# Nanobody edits against a plant leucine-rich repeat protein

The target was a leucine-rich repeat-containing N-terminal plant-type domain-containing protein from rosids.

Target sequence: MVTSSTLSNAGDALNKLHANLLDPYGVLQSWDPTLVNPCTWFHVTCNNDNSVIRVDLGNAALSGQLVPQLGQLKNLQYLELYGNNISGPIPSDIGNLTNLVSLDLYLNNFTGPIPDSLGRLTKLRFLYE

Starting nanobody, numbered sequentially like the target: QVQLVESGGGSVQAGGSLRLSCAASGNTSSIRTMGWFRQAPGKEREGVAALAIRFGKTYYADSVKGRFTVSLDNAKNTVYLQMNSLKPEDTALYYCAADRRSILAGDILPEDYAYWGQGTQVTVSA

Structure prediction before any mutation:
């Protein structure tokens, strides 16, 4: 059962991401900060317990930088960000996503090293960078 | 793109050793995982060993653990498979494979790899 704090944390984390990205085509326009439940947002997929398990933003012409708050998406399994213009470092907080199976950051402008914290991700099957 | 060329195959008696080499050329800086697969006559291609380069992690099929070692020479863009204590059931065509993703799962599945060599034959006689 997904608690109110779990839904609130996922929505808050994704709103922080949205605020830190430039979105010229409005791919994130359904990401409404007044909604408690982000499971209705386009590009966000939840399981039957209303936990966010996927964020799919491939080829979306997004720029700007990722945020540490992504590490709050405790149930996230798939983070697909390929084919954008996202810059800056890969946040070490992604190492908190203990259910992550696939991380696709390919074809972006990330800088700096792969965070050591990604070594904590025992379920991570694919890392594309 | 990426080209992979295996070498080092041959015939050896059971208990012997061989070292396979896989030389990578082309856009080798994009490679994140290299693996070894094998296919015996009448069987499906199976994973043998893999190396996730950026993480320094190695994976082995249960049937080869303790006998085979995968390693990489970055300067030569060459991955090796040291095969010790060879058994007749190790007889197969051995393939080198590579992928641009870091593949961190230990199941070593052929469908996860994008680039393949042509194979080198290993024959282990009783």
């Amino acid at each position: 059962m997904v608690t109110s704090s779990t839904l609130s944390n996922a929505g808050d984390a994704l709103n922080k991401l949205h605020a830190n990205l430039l979105d010229p085509y409005g791919v994130l326009q359904s990401w409404d900060p007044t909604l408690v439940n982000p499971c209705t947002w386009f590009h966000v997929t939840c399981n039957n317990d209303n936990s966010v398990i996927r964020v799919d933003l491939g080829n979306a012409a997004l720029s700007g930088q990722l945020v540490p708050q992504l590490g709050q998406l405790k149930n996230l399994q798939y983070l697909e960000l390929y084919g954008n213009n996202i810059s800056g470092p890969i946040p070490s907080d992604i190492g908190n996503l203990t259910n992550l199976v696939s991380l696709d950051l390919y074809l972006n402008n990330f800088t700096g090293p792969i965070p050591d914290s990604l070594g904590r991700l025992t379920k991570l099957r694919f890392l594309y960078e | 793109q990426v080209q992979l060329v295996e070498s080092g195959g041959g015939s050896v008696q059971a208990g012997g050793s061989l070292r396979l080499s896989c030389a990578a050329s082309g856009n080798t800086s994009s490679i994140r995982t290299m693996g070894w697969f094998r296919q015996a006559p009448g069987k499906e291609r199976e994973g043998v060993a893999a190396l996730a380069i950026r993480f320094g992690k190695t994976y082995y099929a249960d049937s080869v653990k303790g006998r085979f070692t995968v390693s990489l020479d970055n300067a030569k863009n060459t991955v090796y498979l040291q095969m010790n204590s060879l058994k007749p059931e190790d007889t197969a065509l051995y393939y080198c494979a590579a992928d641009r993703r870091s593949i961190l799962a230990g199941d070593i599945l052929p469908e996860d790899y994008a680039y393949w060599g042509q194979g080198t034959q290993v024959t282990v006689s009783a």

Nothing here was measured; every structure and outcome is a prediction.

## CDR2 and CDR3 along the target's C-terminal segment

The first mutant combined Phe55Leu in CDR2 with Ser102Asn in CDR3. Phe55 had rested against the target's Ile114, Leu118 and Leu127, and Ser102 had formed a backbone-to-backbone hydrogen bond with Leu127. The mutant ranked lower than the starting nanobody, which remained the working design. It could not be placed reliably on the target, but the smaller leucine may have covered the hydrophobic patch less fully.

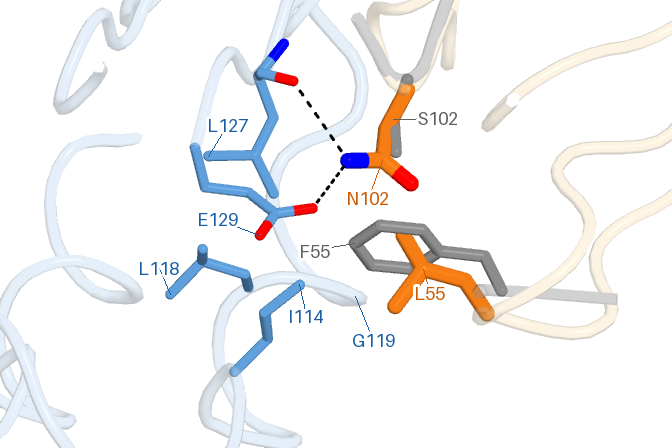
Ser102Asn and Phe55Leu with target Ile114, Leu118, Gly119, Leu127 and Glu129 (old side chains gray, new ones orange, target residues blue). The close-ups each come from a single predicted structure, whose polar contacts are dashed; the discussion ignores those that don't recur across predictions.

Ser102Ala was paired with Asp112Tyr, which replaced a CDR3 residue that formed a salt bridge with target Arg125 and contacted Phe126. This mutant scored far below the working design. Its binding mode was uncertain; loss of the negative charge beside Arg125 was a plausible cause.

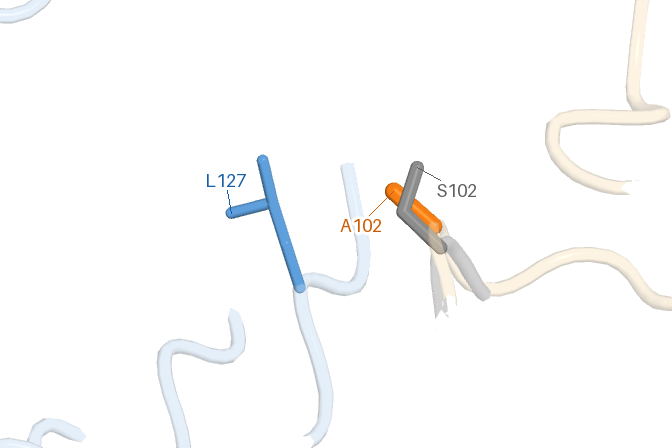
Ser102Ala with target Leu127.

Phe55Leu and Ser102Ala together changed both binder residues that met target Leu127. The result was inferior by the score, with no dependable model of the complex. Alanine retains the backbone groups needed for the hydrogen bond, so any cost at position 102 probably came from the side chain.

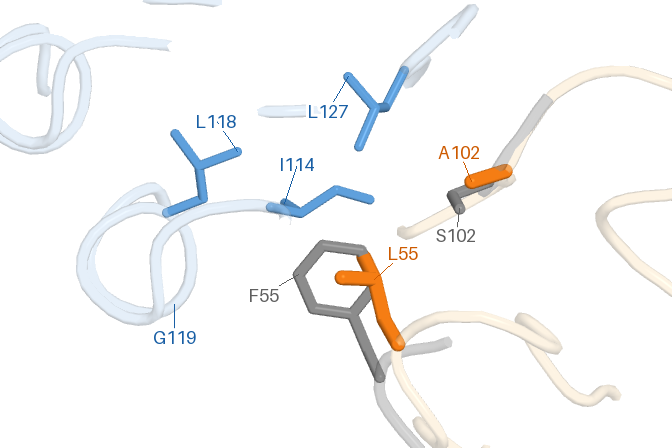
Phe55Leu and Ser102Ala with target Ile114, Leu118, Gly119 and Leu127.

Lys57Gln in CDR2 and Leu109Trp in CDR3 altered residues that only grazed the target's Gly119 and Arg125, respectively. The pair was expected to reduce affinity sharply. The nanobody's placement was unresolved, and such faint original contacts did not explain the drop.

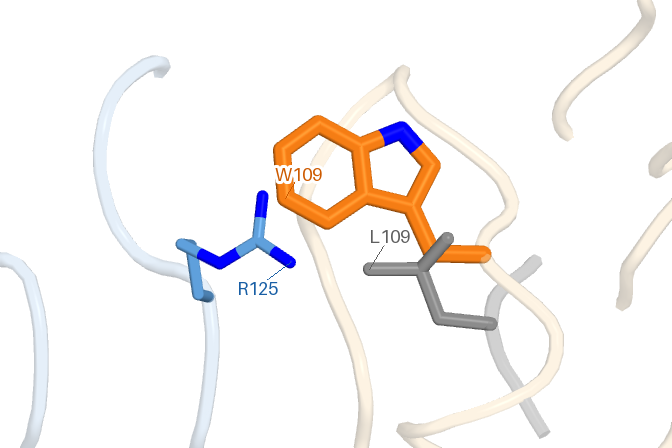
Leu109Trp with target Arg125.

## CDR3 around target Arg125, Phe126 and Tyr128

Arg101Tyr and Asp107Gly replaced an arginine lying against the target's Phe126 and Tyr128 and an aspartate salt-bridged to its Arg125. The mutant ranked lower. Its contacts could not be assigned, but glycine cannot form that bridge and may also have loosened the loop.

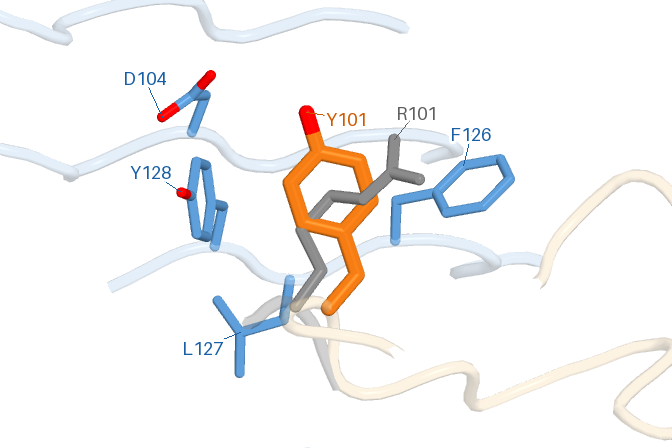
Arg101Tyr with target Asp104, Phe126, Leu127 and Tyr128.

Leu109Thr and Asp112Gln changed a marginal neighbor of target Arg125 and one of its salt-bridge partners. By the score, this mutant was greatly inferior, and it gave no trustworthy complex. Glutamine is polar but neutral, suggesting that polarity might not substitute for charge at position 112.

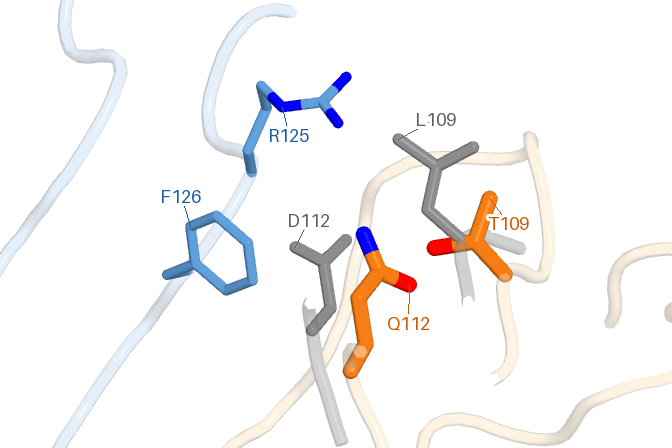
Asp112Gln and Leu109Thr with target Arg125 and Phe126.

Arg101Tyr with Asp112Leu altered two residues in contact with target Phe126. The mutant scored far below the working design, and its position was again uncertain. Leucine could suit an aromatic neighbor, but it offered nothing to the charge on Arg125.

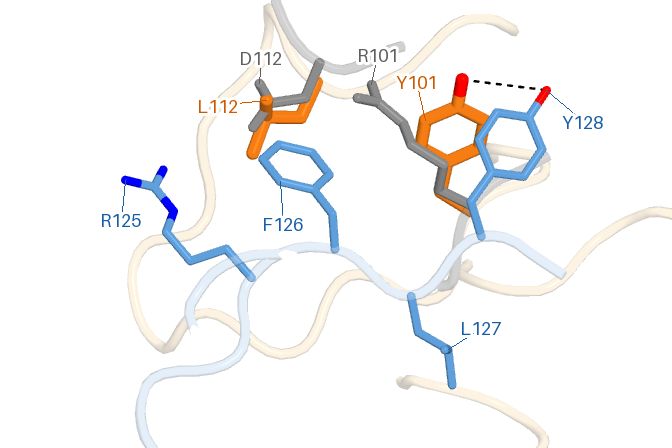
Arg101Tyr and Asp112Leu with target Arg125, Phe126, Leu127 and Tyr128.

Arg101Tyr was next joined by Ala105Glu, at a small CDR3 residue nestled against target Arg125. A large reduction in affinity was expected. No reliable arrangement emerged. Despite its complementary charge, glutamate may have lacked room, or the edit at 101 may have dominated.

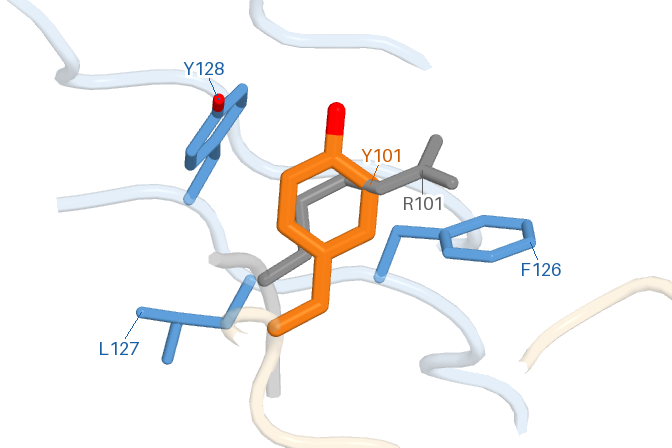
Arg101Tyr with target Phe126, Leu127 and Tyr128.

Arg54Pro removed a CDR2 salt bridge to target Glu129, and Arg101Leu shortened the side chain lying along Phe126 and Tyr128. This mutant ranked much lower and had no well-defined binding mode. Proline may have distorted CDR2, while leucine lacks the flat, charged group with which arginine can engage aromatic rings.

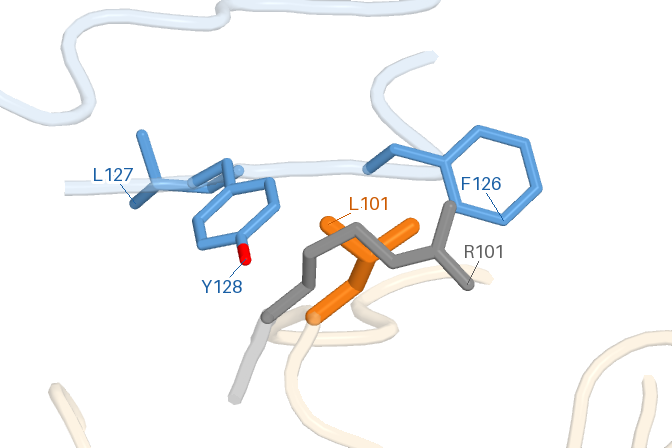
Arg101Leu with target Phe126, Leu127 and Tyr128.

Arg101Tyr and Asp107Ile changed the contact with the target's aromatic pair and a salt bridge to its Arg125. The mutant was far inferior by the score, and its interface was unresolved. It fared worse than the glycine version, which shared Arg101Tyr, so a bulky, branched residue probably suited position 107 especially poorly.

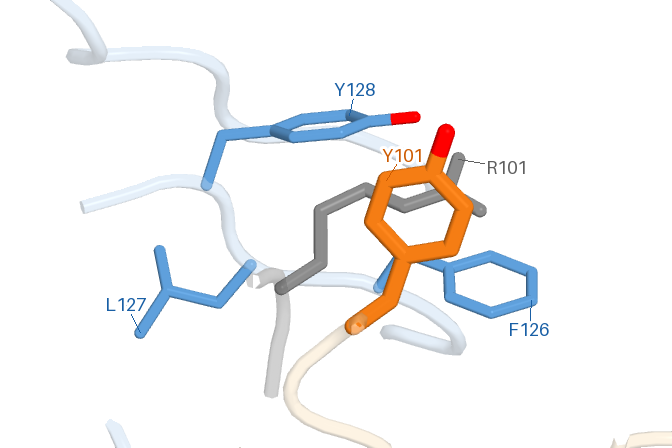
Arg101Tyr with target Phe126, Leu127 and Tyr128.

Arg100Leu replaced a CDR3 residue hydrogen-bonded to target Tyr106, and Asp112Glu lengthened the acid beside Arg125 and Phe126. The pair was expected to enhance affinity, and the mutant became the working design. Leu100 brushed Tyr128, while Glu112 kept both the salt bridge and the Phe126 contact. Unlike the earlier replacements at 112, glutamate preserved the charge, and its reach may have helped, although the two edits were not tested separately.

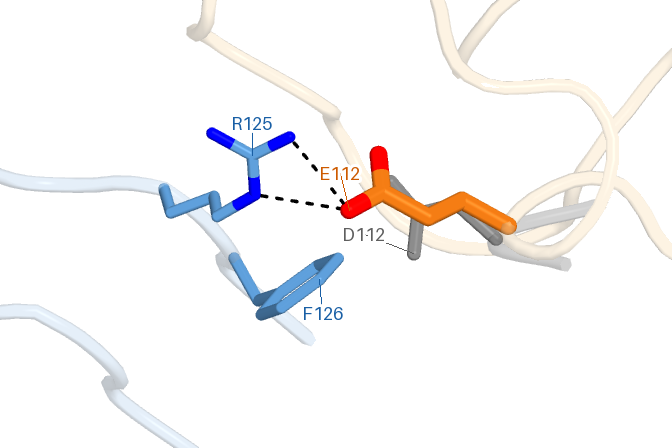
Asp112Glu with target Arg125 and Phe126.

## The loops near target Ile114, Leu127 and Glu129

Met34Val altered a CDR1 residue with no consistent target contact, and Arg54Leu removed the salt bridge to target Glu129. The mutant scored far above the working design and replaced it. Leu54 settled against target Ile114, whereas Val34 still made no lasting contact. Extending the hydrophobic surface beside Phe55 may have been worth more than the salt bridge, though Val34 could have contributed by shaping the nanobody.

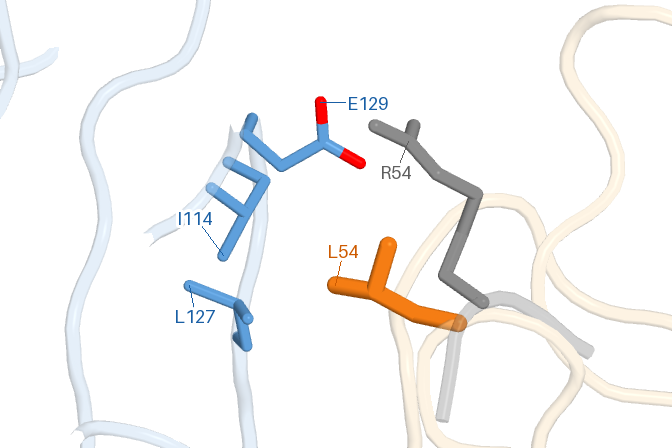
Arg54Leu with target Ile114, Leu127 and Glu129.

Ser102His enlarged the residue backbone-bonded to target Leu127, and Leu109Ala trimmed one at the edge of Arg125. The mutant ranked far lower than the new working design. His102 kept the backbone bond, leaned on Leu127 and Glu129, and hydrogen-bonded to Glu129; Ala109 stayed peripheral. However, Phe55 lost contact with target Ile114 and Leu127, and Leu100 with Tyr128. The histidine ring may have gained its contacts by displacing more useful ones.

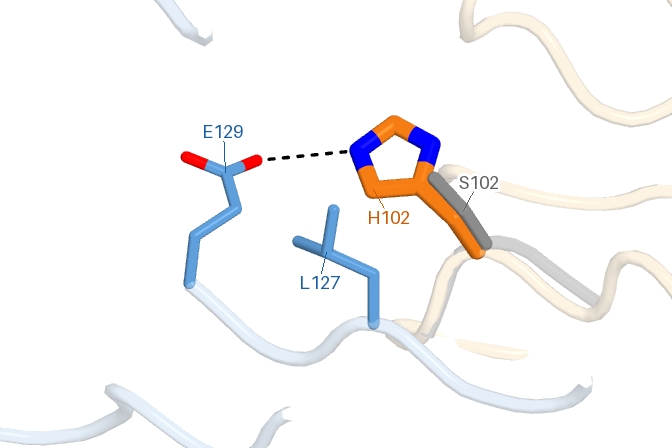
Ser102His with target Leu127 and Glu129.

Leu54Tyr and Ala105Gly changed residues resting on the target's Ile114 and Arg125, respectively. Together they were expected to reduce affinity. Tyr54 retained the Ile114 contact and added a hydrogen bond to its backbone, but Gly105 only skimmed Arg125. The binder's Leu104 and Asp107 gained backbone hydrogen bonds to Arg125, while Asp107 lost its salt bridge. Removing the alanine methyl may have rearranged this site at a cost that the new bonds did not repay.

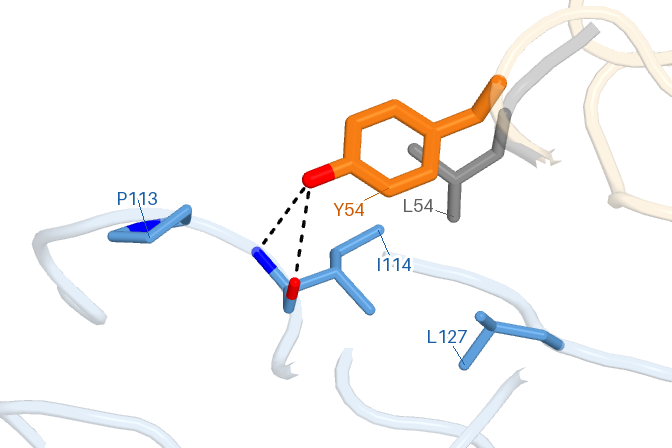
Leu54Tyr with target Pro113, Ile114 and Leu127.

## Contacts at target Leu127, Phe126 and Arg125

Ser102Thr added a methyl group at the backbone pairing with target Leu127, and Glu112Asp restored the shorter acid beside Arg125 and Phe126. The result was markedly inferior by the score. Thr102 kept the backbone bond and pressed against Leu127, and Asp112 retained the glutamate's contacts, but Leu100 no longer reached target Tyr128. Either edit may have shifted CDR3, although the modest contact changes did not account for so large a drop.

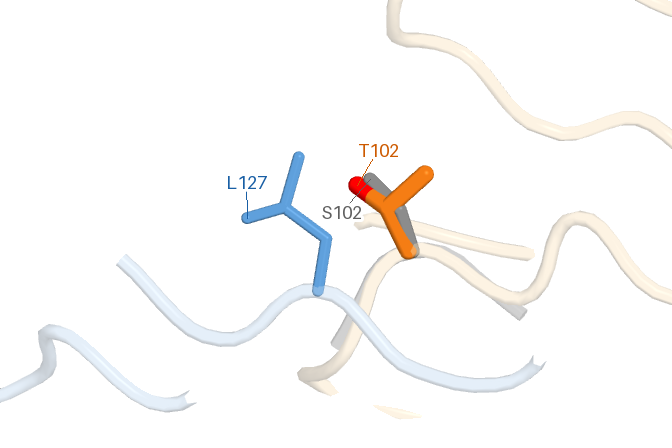
Ser102Thr with target Leu127.

Phe55Tyr added a hydroxyl to the ring that now covered the target's Ile114, Leu118, Gly119 and Leu127, while Arg101Tyr changed the partner of Phe126 and Tyr128. This mutant scored far below the working design and could not be positioned with confidence. The hydroxyl may have been unwelcome in a nonpolar patch, but Arg101Tyr had also appeared only in lower-ranking mutants.

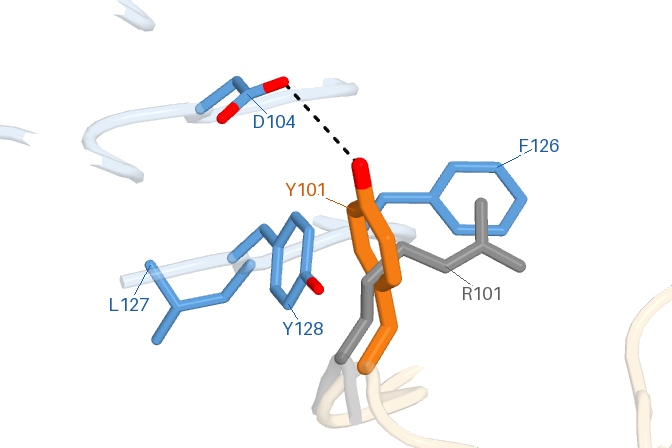
Arg101Tyr with target Asp104, Phe126, Leu127 and Tyr128.

Leu54Arg and Glu112Asp restored the original residues at the contact with target Ile114 and the bridge to Arg125. The mutant ranked much lower. Arg54 returned to Glu129 and Asp112 kept the glutamate's partners, but Phe55 lost contact with target Gly119, and Lys57 lost a hydrogen bond to the Gly119 backbone. Arginine may have drawn CDR2 away from this helical segment. Because Val34 and Leu100 were still present, the drop supported a role for Leu54, Glu112 or both.

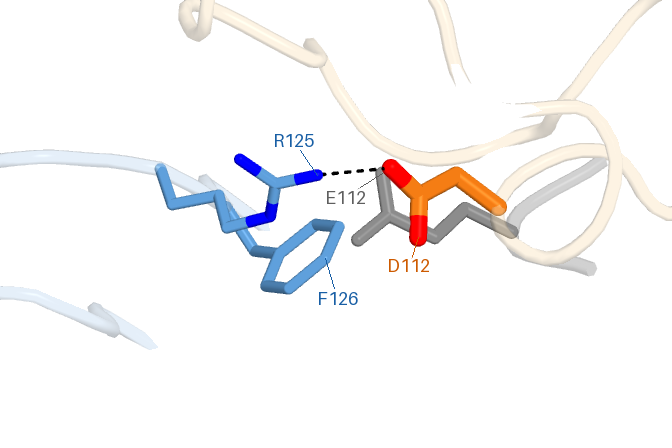
Glu112Asp with target Arg125 and Phe126.

## The assembled interface

The best design carried Met34Val, Arg54Leu, Arg100Leu and Asp112Glu. It ranked far higher than the starting nanobody, and its interface was predicted with moderate confidence.

Final sequence: QVQLVESGGGSVQAGGSLRLSCAASGNTSSIRTVGWFRQAPGKEREGVAALAILFGKTYYADSVKGRFTVSLDNAKNTVYLQMNSLKPEDTALYYCAADLRSILAGDILPEEYAYWGQGTQVTVSA

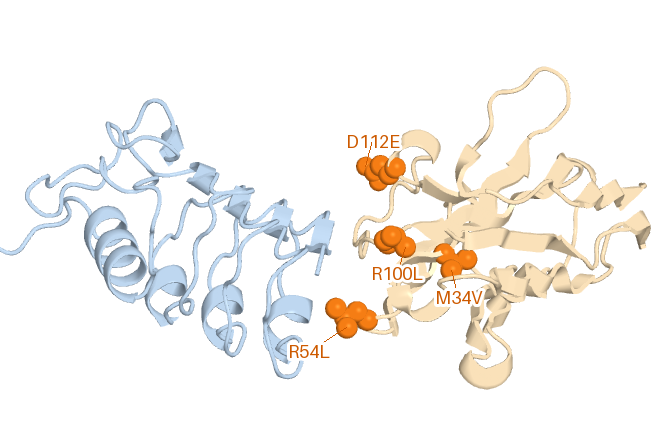
The final complex, with the target pale blue, the binder pale orange and side chains that differ from the start as orange spheres.

The predictions favored a hydrophobic CDR2 surface, with Leu54 against target Ile114 and Phe55 across Ile114, Leu118, Gly119 and Leu127. Lys57 added a hydrogen bond to the Gly119 backbone. Target Glu129 kept a salt bridge from Arg32 in CDR1, so another from position 54 appeared dispensable.

In CDR3, they favored backbone pairing of Ser102 with target Leu127 and Leu104 with Arg125. Around this pairing, Leu100 met Tyr128, Arg101 lay along Phe126 and Tyr128, Ile103 met Phe126, and Leu104 met Leu124. Target Arg125 was best served by a small alanine at binder position 105 and acids at 107 and 112, with glutamate the apparent preference at 112.

Because all edits came in pairs, these preferences remained inferences. The predictions argued against neutralizing either acid, replacing Phe55 or Arg101, or putting a smaller or larger side chain in place of Ser102. They also discouraged adding hydrogen bonds at the expense of existing hydrophobic contacts or the salt bridges to Arg125.